# Side-chain edits in a minibinder against a protein adenylyltransferase

The starting design is a 66-residue minibinder that lays its second and third helices, and the loop that follows them, against a protein adenylyltransferase from Methanocorpusculaceae.

Target sequence: MPEYTSIKEDVLKKLDSHIAEIRERFGIDTLAVFGSVSRGEDTENSDIDILYSYQEGTEYGMFHTVNLIDYLENLFGRKVDLMPIKYLKPSIRPYIEQDIIFIRNEVLA

Starting binder sequence: HLEELERKYPKEARILRAGLRMFRAAAAAGGSAEEARRDFRDYVDHFNPPPNDRVPPELSRAFLSL

Predicted complex (target, then binder):
Amino acid sequence: MPEYTSIKEDVLKKLDSHIAEIRERFGIDTLAVFGSVSRGEDTENSDIDILYSYQEGTEYGMFHTVNLIDYLENLFGRKVDLMPIKYLKPSIRPYIEQDIIFIRNEVLA
Amino acid sequence: HLEELERKYPKEARILRAGLRMFRAAAAAGGSAEEARRDFRDYVDHFNPPPNDRVPPELSRAFLSL
């Protein structure tokens, strides 16, 4: 019996544990998971879909983005697709807004 | 040839394809192909602002021709 289990919980745990490092090293303000992984509907062939924004006053290009993808793919062992939050068009927002799971860096107890 | 460029710049190409896929899906869901092309161009430009952190020009031209 082939048994693939969604990586949703593993992805969320790893992002929670690493979010402070990701924010500091890559200038990330907001990070979120969406798509099939966020719904727990992923298959073994699914990419991990991630939304991001850069901290205020920062602007990065392709080289920096590749470094972030490398970090995330090493963390998950899966392909990662990044999408900047500002490119969520109104025509696709209704299909993914319900799926978005933001990763929070909670230093408060 | 796009396939050769994708082999030369595999991670960059994947970033561009992820954007292309997203904007094409928006067009299929009720948007327009013209908006999808415009939005994808803006997406590519997002990665080009600094001179030292650019999409390889040959790669961006190949993708923008799709």
């Amino acid at each position: 019996m082939p048994e693939y289990t969604s990586i949703k919980e593993d992805v969320l745990k790893k992002l929670d544990s690493h979010i402070a490092e990701i924010r500091e090293r890559f200038g990330i303000d907001t990070l979120a998971v969406f798509g099939s992984v966020s719904r727990g509907e992923d298959t073994e062939n699914s990419d991990i879909d991630i939304l991001y924004s850069y901290q205020e006053g920062t602007e990065y290009g392709m080289f920096h983005t590749v470094n972030l993808i490398d970090y995330l793919e090493n963390l998950f062992g899966r392909k990662v697709d990044l999408m900047p939050i500002k490119y969520l068009k109104p025509s696709i927002r209704p299909y993914i807004e319900q799926d978005i799971i933001f990763i929070r860096n909670e230093v408060l107890a | 040839h796009l396939e050769e460029l994708e082999r030369k710049y595999p991670k960059e190409a994947r970033i561009l394809r992820a954007g292309l896929r997203m904007f094409r899906a928006a067009a299929a869901a009720g948007g327009s192909a013209e908006e999808a092309r415009r939005d994808f161009r803006d997406y590519v430009d997002h990665f080009n602002p600094p001179p030292n952190d650019r999409v390889p020009p040959e790669l961006s031209r190949a993708f923008l021709s799709l």

Binder helix 2 runs from the target's M62 and V66, past its acidic D70, E73 and D81, to its nonpolar F34, M83 and I92. Helix 3 meets target P84, K86, Y87 and K89, while binder D53, in the loop, hydrogen-bonds to the target backbone from G61 to H64. All structures and effects on binding are computed estimates, presumably reasonable but not measured.

Each candidate is made from, and compared with, the baseline, meaning the best design so far.

## M22W

It would seem that M22W, in helix 2, leaves predicted affinity for the target higher. Methionine touches target F34, M83 and I92. Tryptophan keeps these partners, reaches target Y87 and L88, and hydrogen-bonds to the Y87 backbone. Its broad ring and NH donor plausibly suit a nonpolar site with a backbone acceptor at its edge. Binder A26 and D42 also gain hydrogen bonds, although some other contacts lapse. M22W enters the baseline.

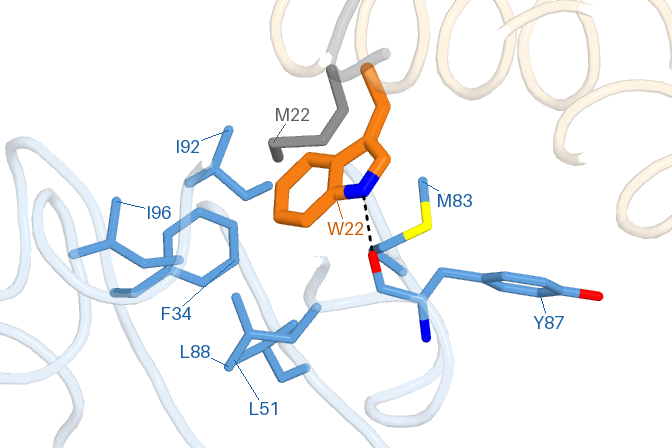
M22W, with the old side chain in gray, the new one in orange, and target residues including F34, M83, Y87 and I92 in blue. Each close-up shows one of several predicted models, with close polar atoms joined by dashes; the text follows the consensus of the predictions, so the two can differ.

## H46V

With H46V, in helix 3, the binder is expected to bind much less tightly. Histidine only grazes target Y52, Y60, P84, K86 and Y87, and valine settles against Y87 alone. Binder W22 also loses its hold on target Y87 and L88. A short, beta-branched residue is a poor helix former and may shift how the binder sits. The baseline keeps H46.

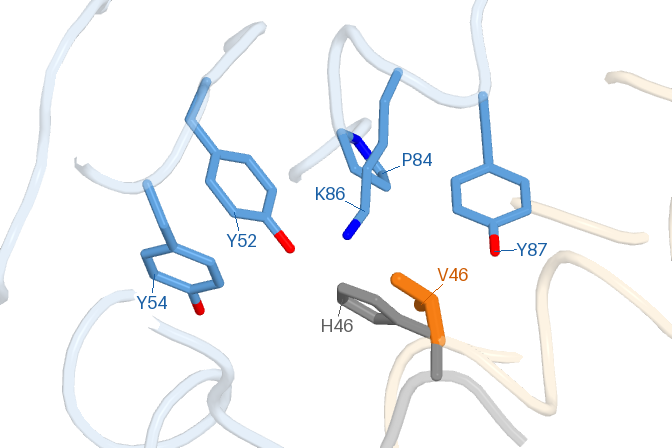
H46V beside target Y52, Y54, P84, K86 and Y87.

## I15W

For I15W, in helix 2, the computed binding verdict is unfavorable. Isoleucine fits against M62, T65, V66 and I69 on one face of a target helix, whereas tryptophan retains only M62 and T65. The rigid ring probably matches this surface less well than a compact aliphatic group, and I15 stays.

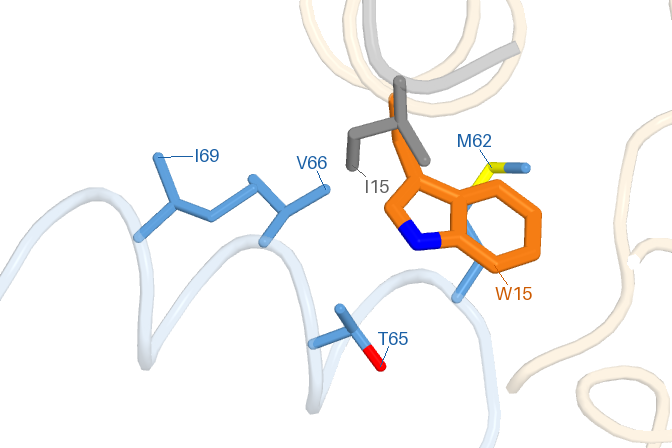
I15W with target M62, T65, V66 and I69.

## W22L

W22L appears to lower predicted affinity. Leucine still meets target M83, L88 and I92, but gives up F34 and Y87 and has no side-chain donor for the backbone hydrogen bond. Binder D42 loses its hydrogen bonds to target Y87 as well. Nonpolar character alone seems insufficient to replace tryptophan, and the edit is dropped.

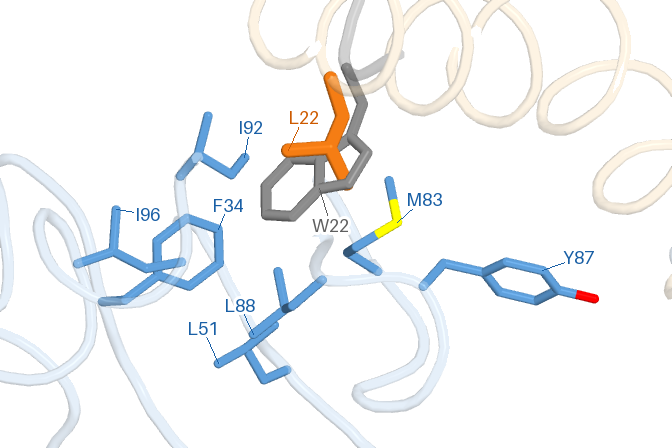
W22L among target residues including F34, M83, Y87, L88 and I92.

## F23W

With F23W, in helix 2, the binder is expected to bind less tightly. Phenylalanine lies against target Y87 and K89, while the larger ring leaves K89 and adds M83 and I92. Both new partners already contact binder W22, which now loses its contact and hydrogen bond with target Y87. The adjacent tryptophans may be competing for space. F23 remains.

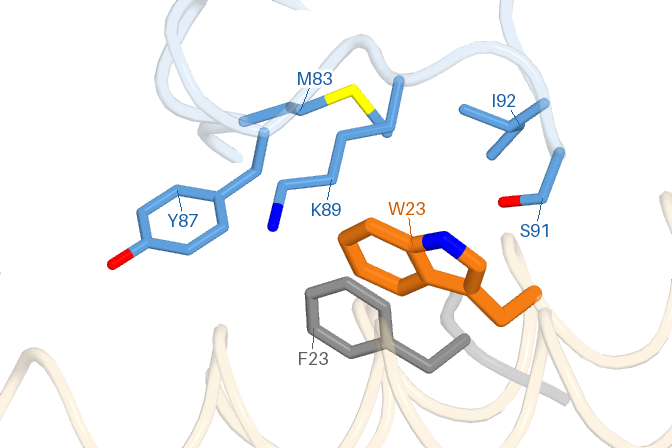
F23W near target M83, Y87, K89, S91 and I92.

## A18H

Looking at A18H, in helix 2, the predicted binding verdict is favorable. Alanine scarcely reaches target D81 and M83. Histidine rests against D81, and binder W22 gains contact with target I96. A larger polar side chain plausibly fills the space beside the carboxylate, although no hydrogen bond or salt bridge appears between them. A18H joins M22W in the baseline.

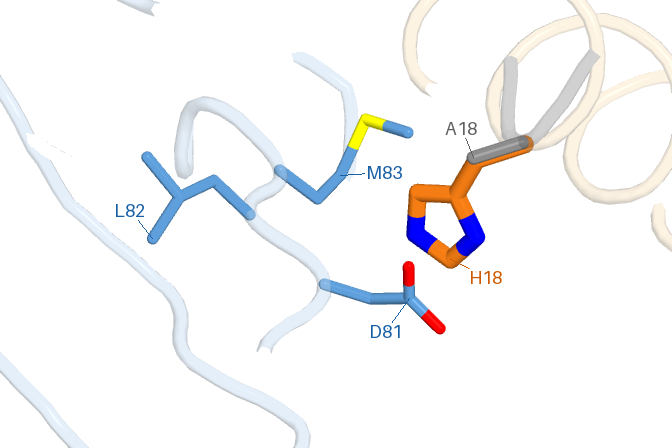
A18H beside target D81, L82 and M83.

## R54P

It would seem that R54P leaves modelled affinity about where it was. This loop arginine only brushes target M62, and proline has no lasting partner on the target, so there is probably little to lose here. Binder H46 lets go of target P84 and K86 without evident cost. The edit is not carried forward.

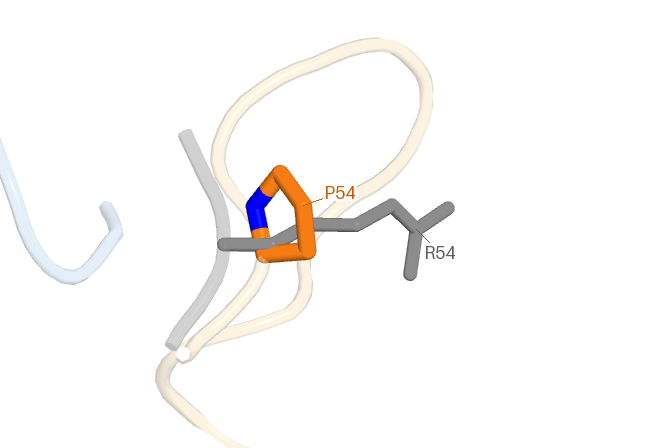
R54P, with no target residue close enough to be drawn.

## W22F

W22F is expected to make the binder bind less tightly. Phenylalanine keeps target M83 and I92 but loses F34, Y87, L88 and I96, along with the backbone hydrogen bond. Binder F23 and A26 also part from target K89. Tryptophan's advantage thus seems to involve its size and NH group, beyond simply being aromatic. The baseline is unchanged.

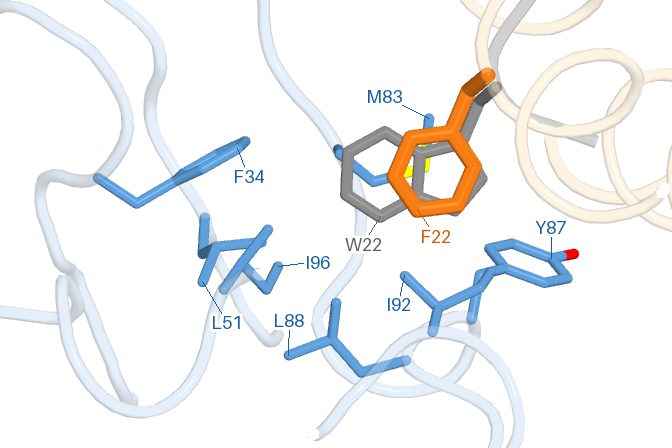
W22F with target residues including F34, M83, Y87, I92 and I96.

## H18M and W22L

For H18M with W22L, the computed binding verdict is strongly unfavorable. Methionine touches target D81 as histidine does, but leucine holds only target M83 and I92 and lacks the hydrogen bond. W22L alone is unfavorable on an earlier baseline, so it probably contributes. Removing a polar partner for target D81 may add to the cost, though H18M is not tested separately. Neither edit is kept.

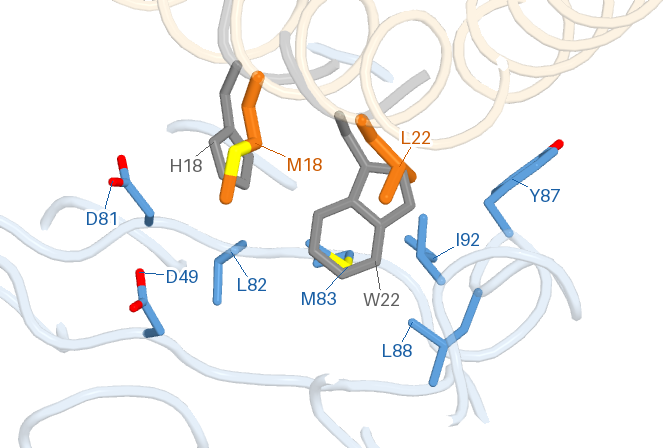
H18M and W22L with target residues including D81, M83, Y87 and I92.

## L16Y and F23L

Together, L16Y and F23L seem to leave predicted affinity roughly unchanged. Both helix 2 positions keep their partners: target M62 for position 16, and target Y87 and K89 for position 23. These sites may tolerate other side chains that cover the same surface, although opposing effects could also cancel. The baseline retains L16 and F23.

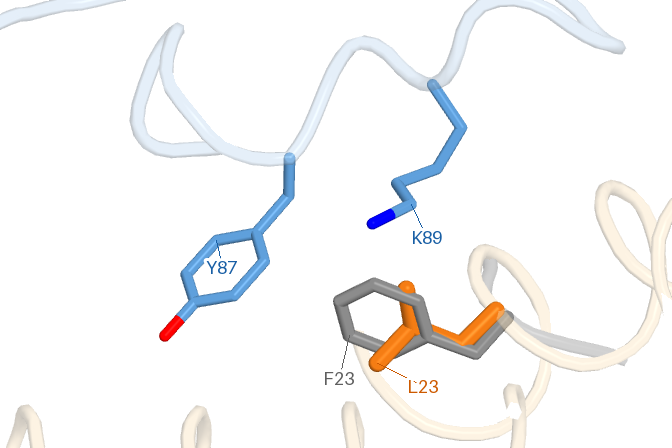
F23L against target Y87 and K89.

## R14P and G31L

With R14P and G31L, the binder is expected to bind far less tightly. Arginine, despite lying near the like-charged target K79, forms a salt bridge with target E73 and a hydrogen bond to the target V80 backbone. Proline makes neither and is likely to distort helix 2. In a loop, G31 skims target S91, while leucine finds no stable partner. R14P is the likelier cause, but the pair does not isolate it. Both are dropped.

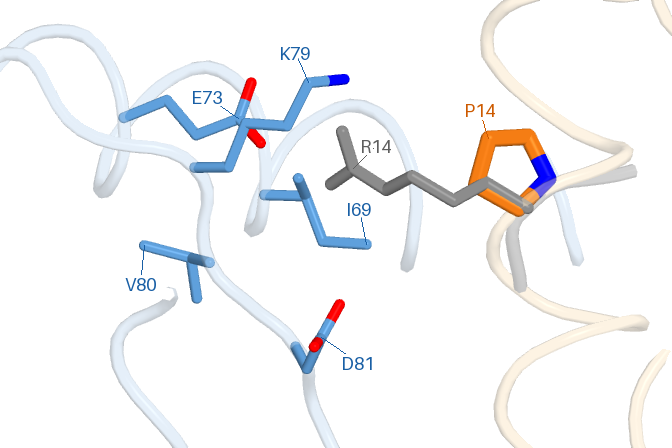
R14P near target I69, E73, K79, V80 and D81.

## W22K and D53N

The predicted binding verdict on W22K with D53N is strongly unfavorable. Lysine brings a charge into a largely nonpolar site and touches only target M83. Asparagine stays against target G61 and F63 and keeps the main-chain hydrogen bond with M62, but loses aspartate's side-chain bonds to the backbone of all three. A carboxylate probably suits the exposed NH groups at the start of this target helix better than an amide. Either edit could be costly, and neither is retained.

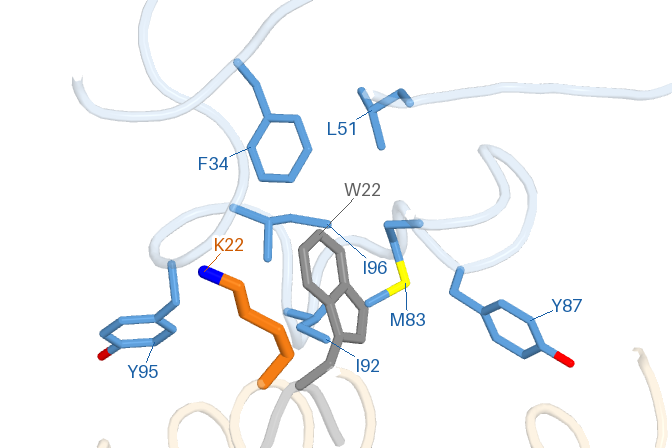
W22K among target residues including F34, M83, Y87, I92 and I96.

## H18L and W22M

It would seem that H18L with W22M leaves computed affinity lower. Leucine keeps target D81 and adds M83. Methionine holds target M83, Y87, L88 and I92, but lacks tryptophan's reach to F34 and I96 and its hydrogen bond. The result agrees with the earlier gain from M22W, although the share due to H18L is unknown. The baseline stands.

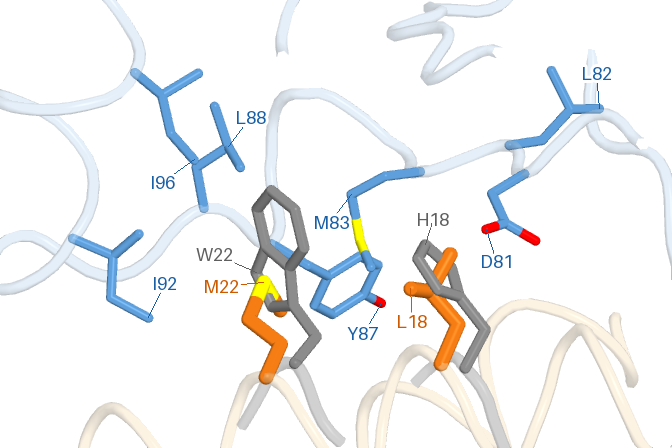
H18L and W22M with target residues including D81, M83, Y87, L88 and I92.

## R17G and H46F

With R17G and H46F, the binder is expected to bind more tightly. Position 17, in helix 2, does not consistently engage the target as either residue. At position 46, histidine touches target P84 and hydrogen-bonds to K86. Phenylalanine gives up that bond, keeps P84 and adds the rings of target Y52 and Y54, while binder D42 forms a salt bridge with target K86. Aromatic packing is a plausible source of the gain, but the edits are not tested apart. Both enter the baseline.

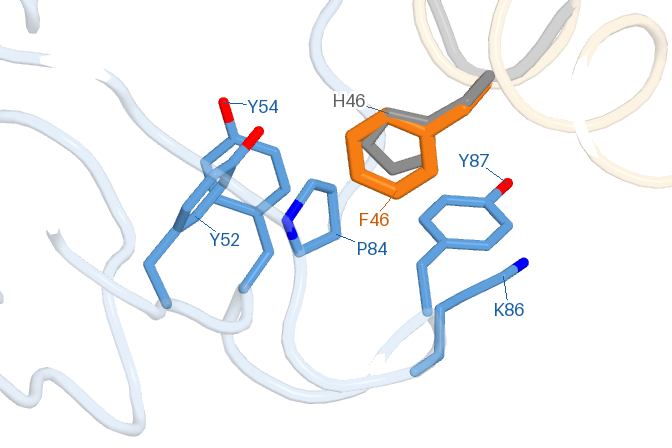
H46F beside target Y52, Y54, P84, K86 and Y87.

## F23Y and D53T

Looking at F23Y with D53T, the modelled binding verdict is strongly unfavorable. Both positions disengage: tyrosine loses target Y87 and K89, and threonine loses the whole hydrogen-bond network with target G61 to H64. Binder W22 also separates from target Y87 and L88. Threonine is probably a poor substitute for the carboxylate, but the added hydroxyl at position 23 may matter too. Both edits are discarded.

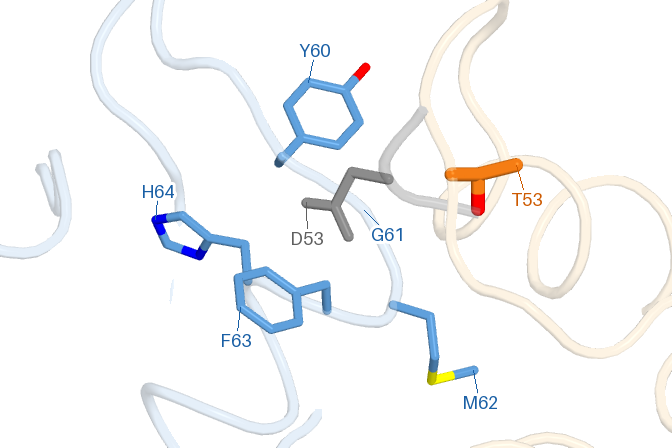
D53T alongside target Y60, G61, M62, F63 and H64.

## E12G

E12G appears to leave predicted affinity much lower. Although charged, this helix 2 glutamate lies against the nonpolar target M62 and V66, presumably through its methylene groups. Glycine hardly reaches M62, and the salt bridge between binder E35 and target K89 also disappears. Lost packing and a more flexible helix could both contribute. E12 is retained.

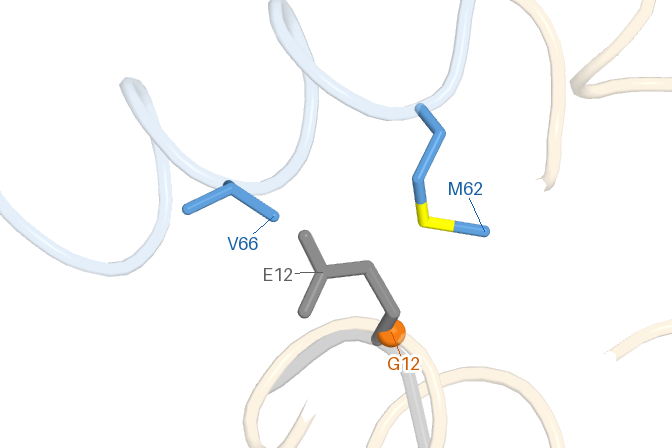
E12G next to target M62 and V66.

## The final design

The best design carries R17G, A18H, M22W and H46F. It is predicted to bind far better than the starting design, and its interface is modelled with confidence.

Final binder sequence: HLEELERKYPKEARILGHGLRWFRAAAAAGGSAEEARRDFRDYVDFFNPPPNDRVPPELSRAFLSL

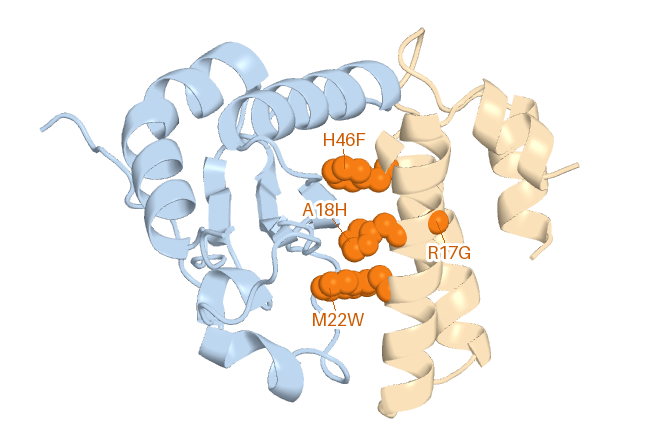
The final complex, with the target in pale blue, the binder in pale orange, and side chains that differ from the start as orange spheres.

## What the predictions favor against this target

The clearest preference is for tryptophan at binder position 22, where it covers the target's nonpolar patch around F34, M83 and I92 and hydrogen-bonds to the target Y87 backbone. Methionine, leucine and phenylalanine all fare worse. Elsewhere on helix 2, the predictions favor histidine over alanine at 18, facing target D81, along with a compact isoleucine at 15 and glutamate's longer side chain over glycine at 12, both beside target M62.

Paired edits give more tentative support to phenylalanine at binder position 46, against target Y52, Y54 and P84, to arginine at 14, near target E73 and D81, and to aspartate at 53, capping the target helix that begins at M62. Binder position 54 tolerates proline, and 16 and 23 accept tyrosine and leucine together.

The predictions argue against tryptophan at binder positions 15 and 23, valine at 46 and glycine at 12. Proline at 14, lysine at 22, tyrosine at 23 and neutral replacements at 53 are also suspect, though each is seen only alongside another edit.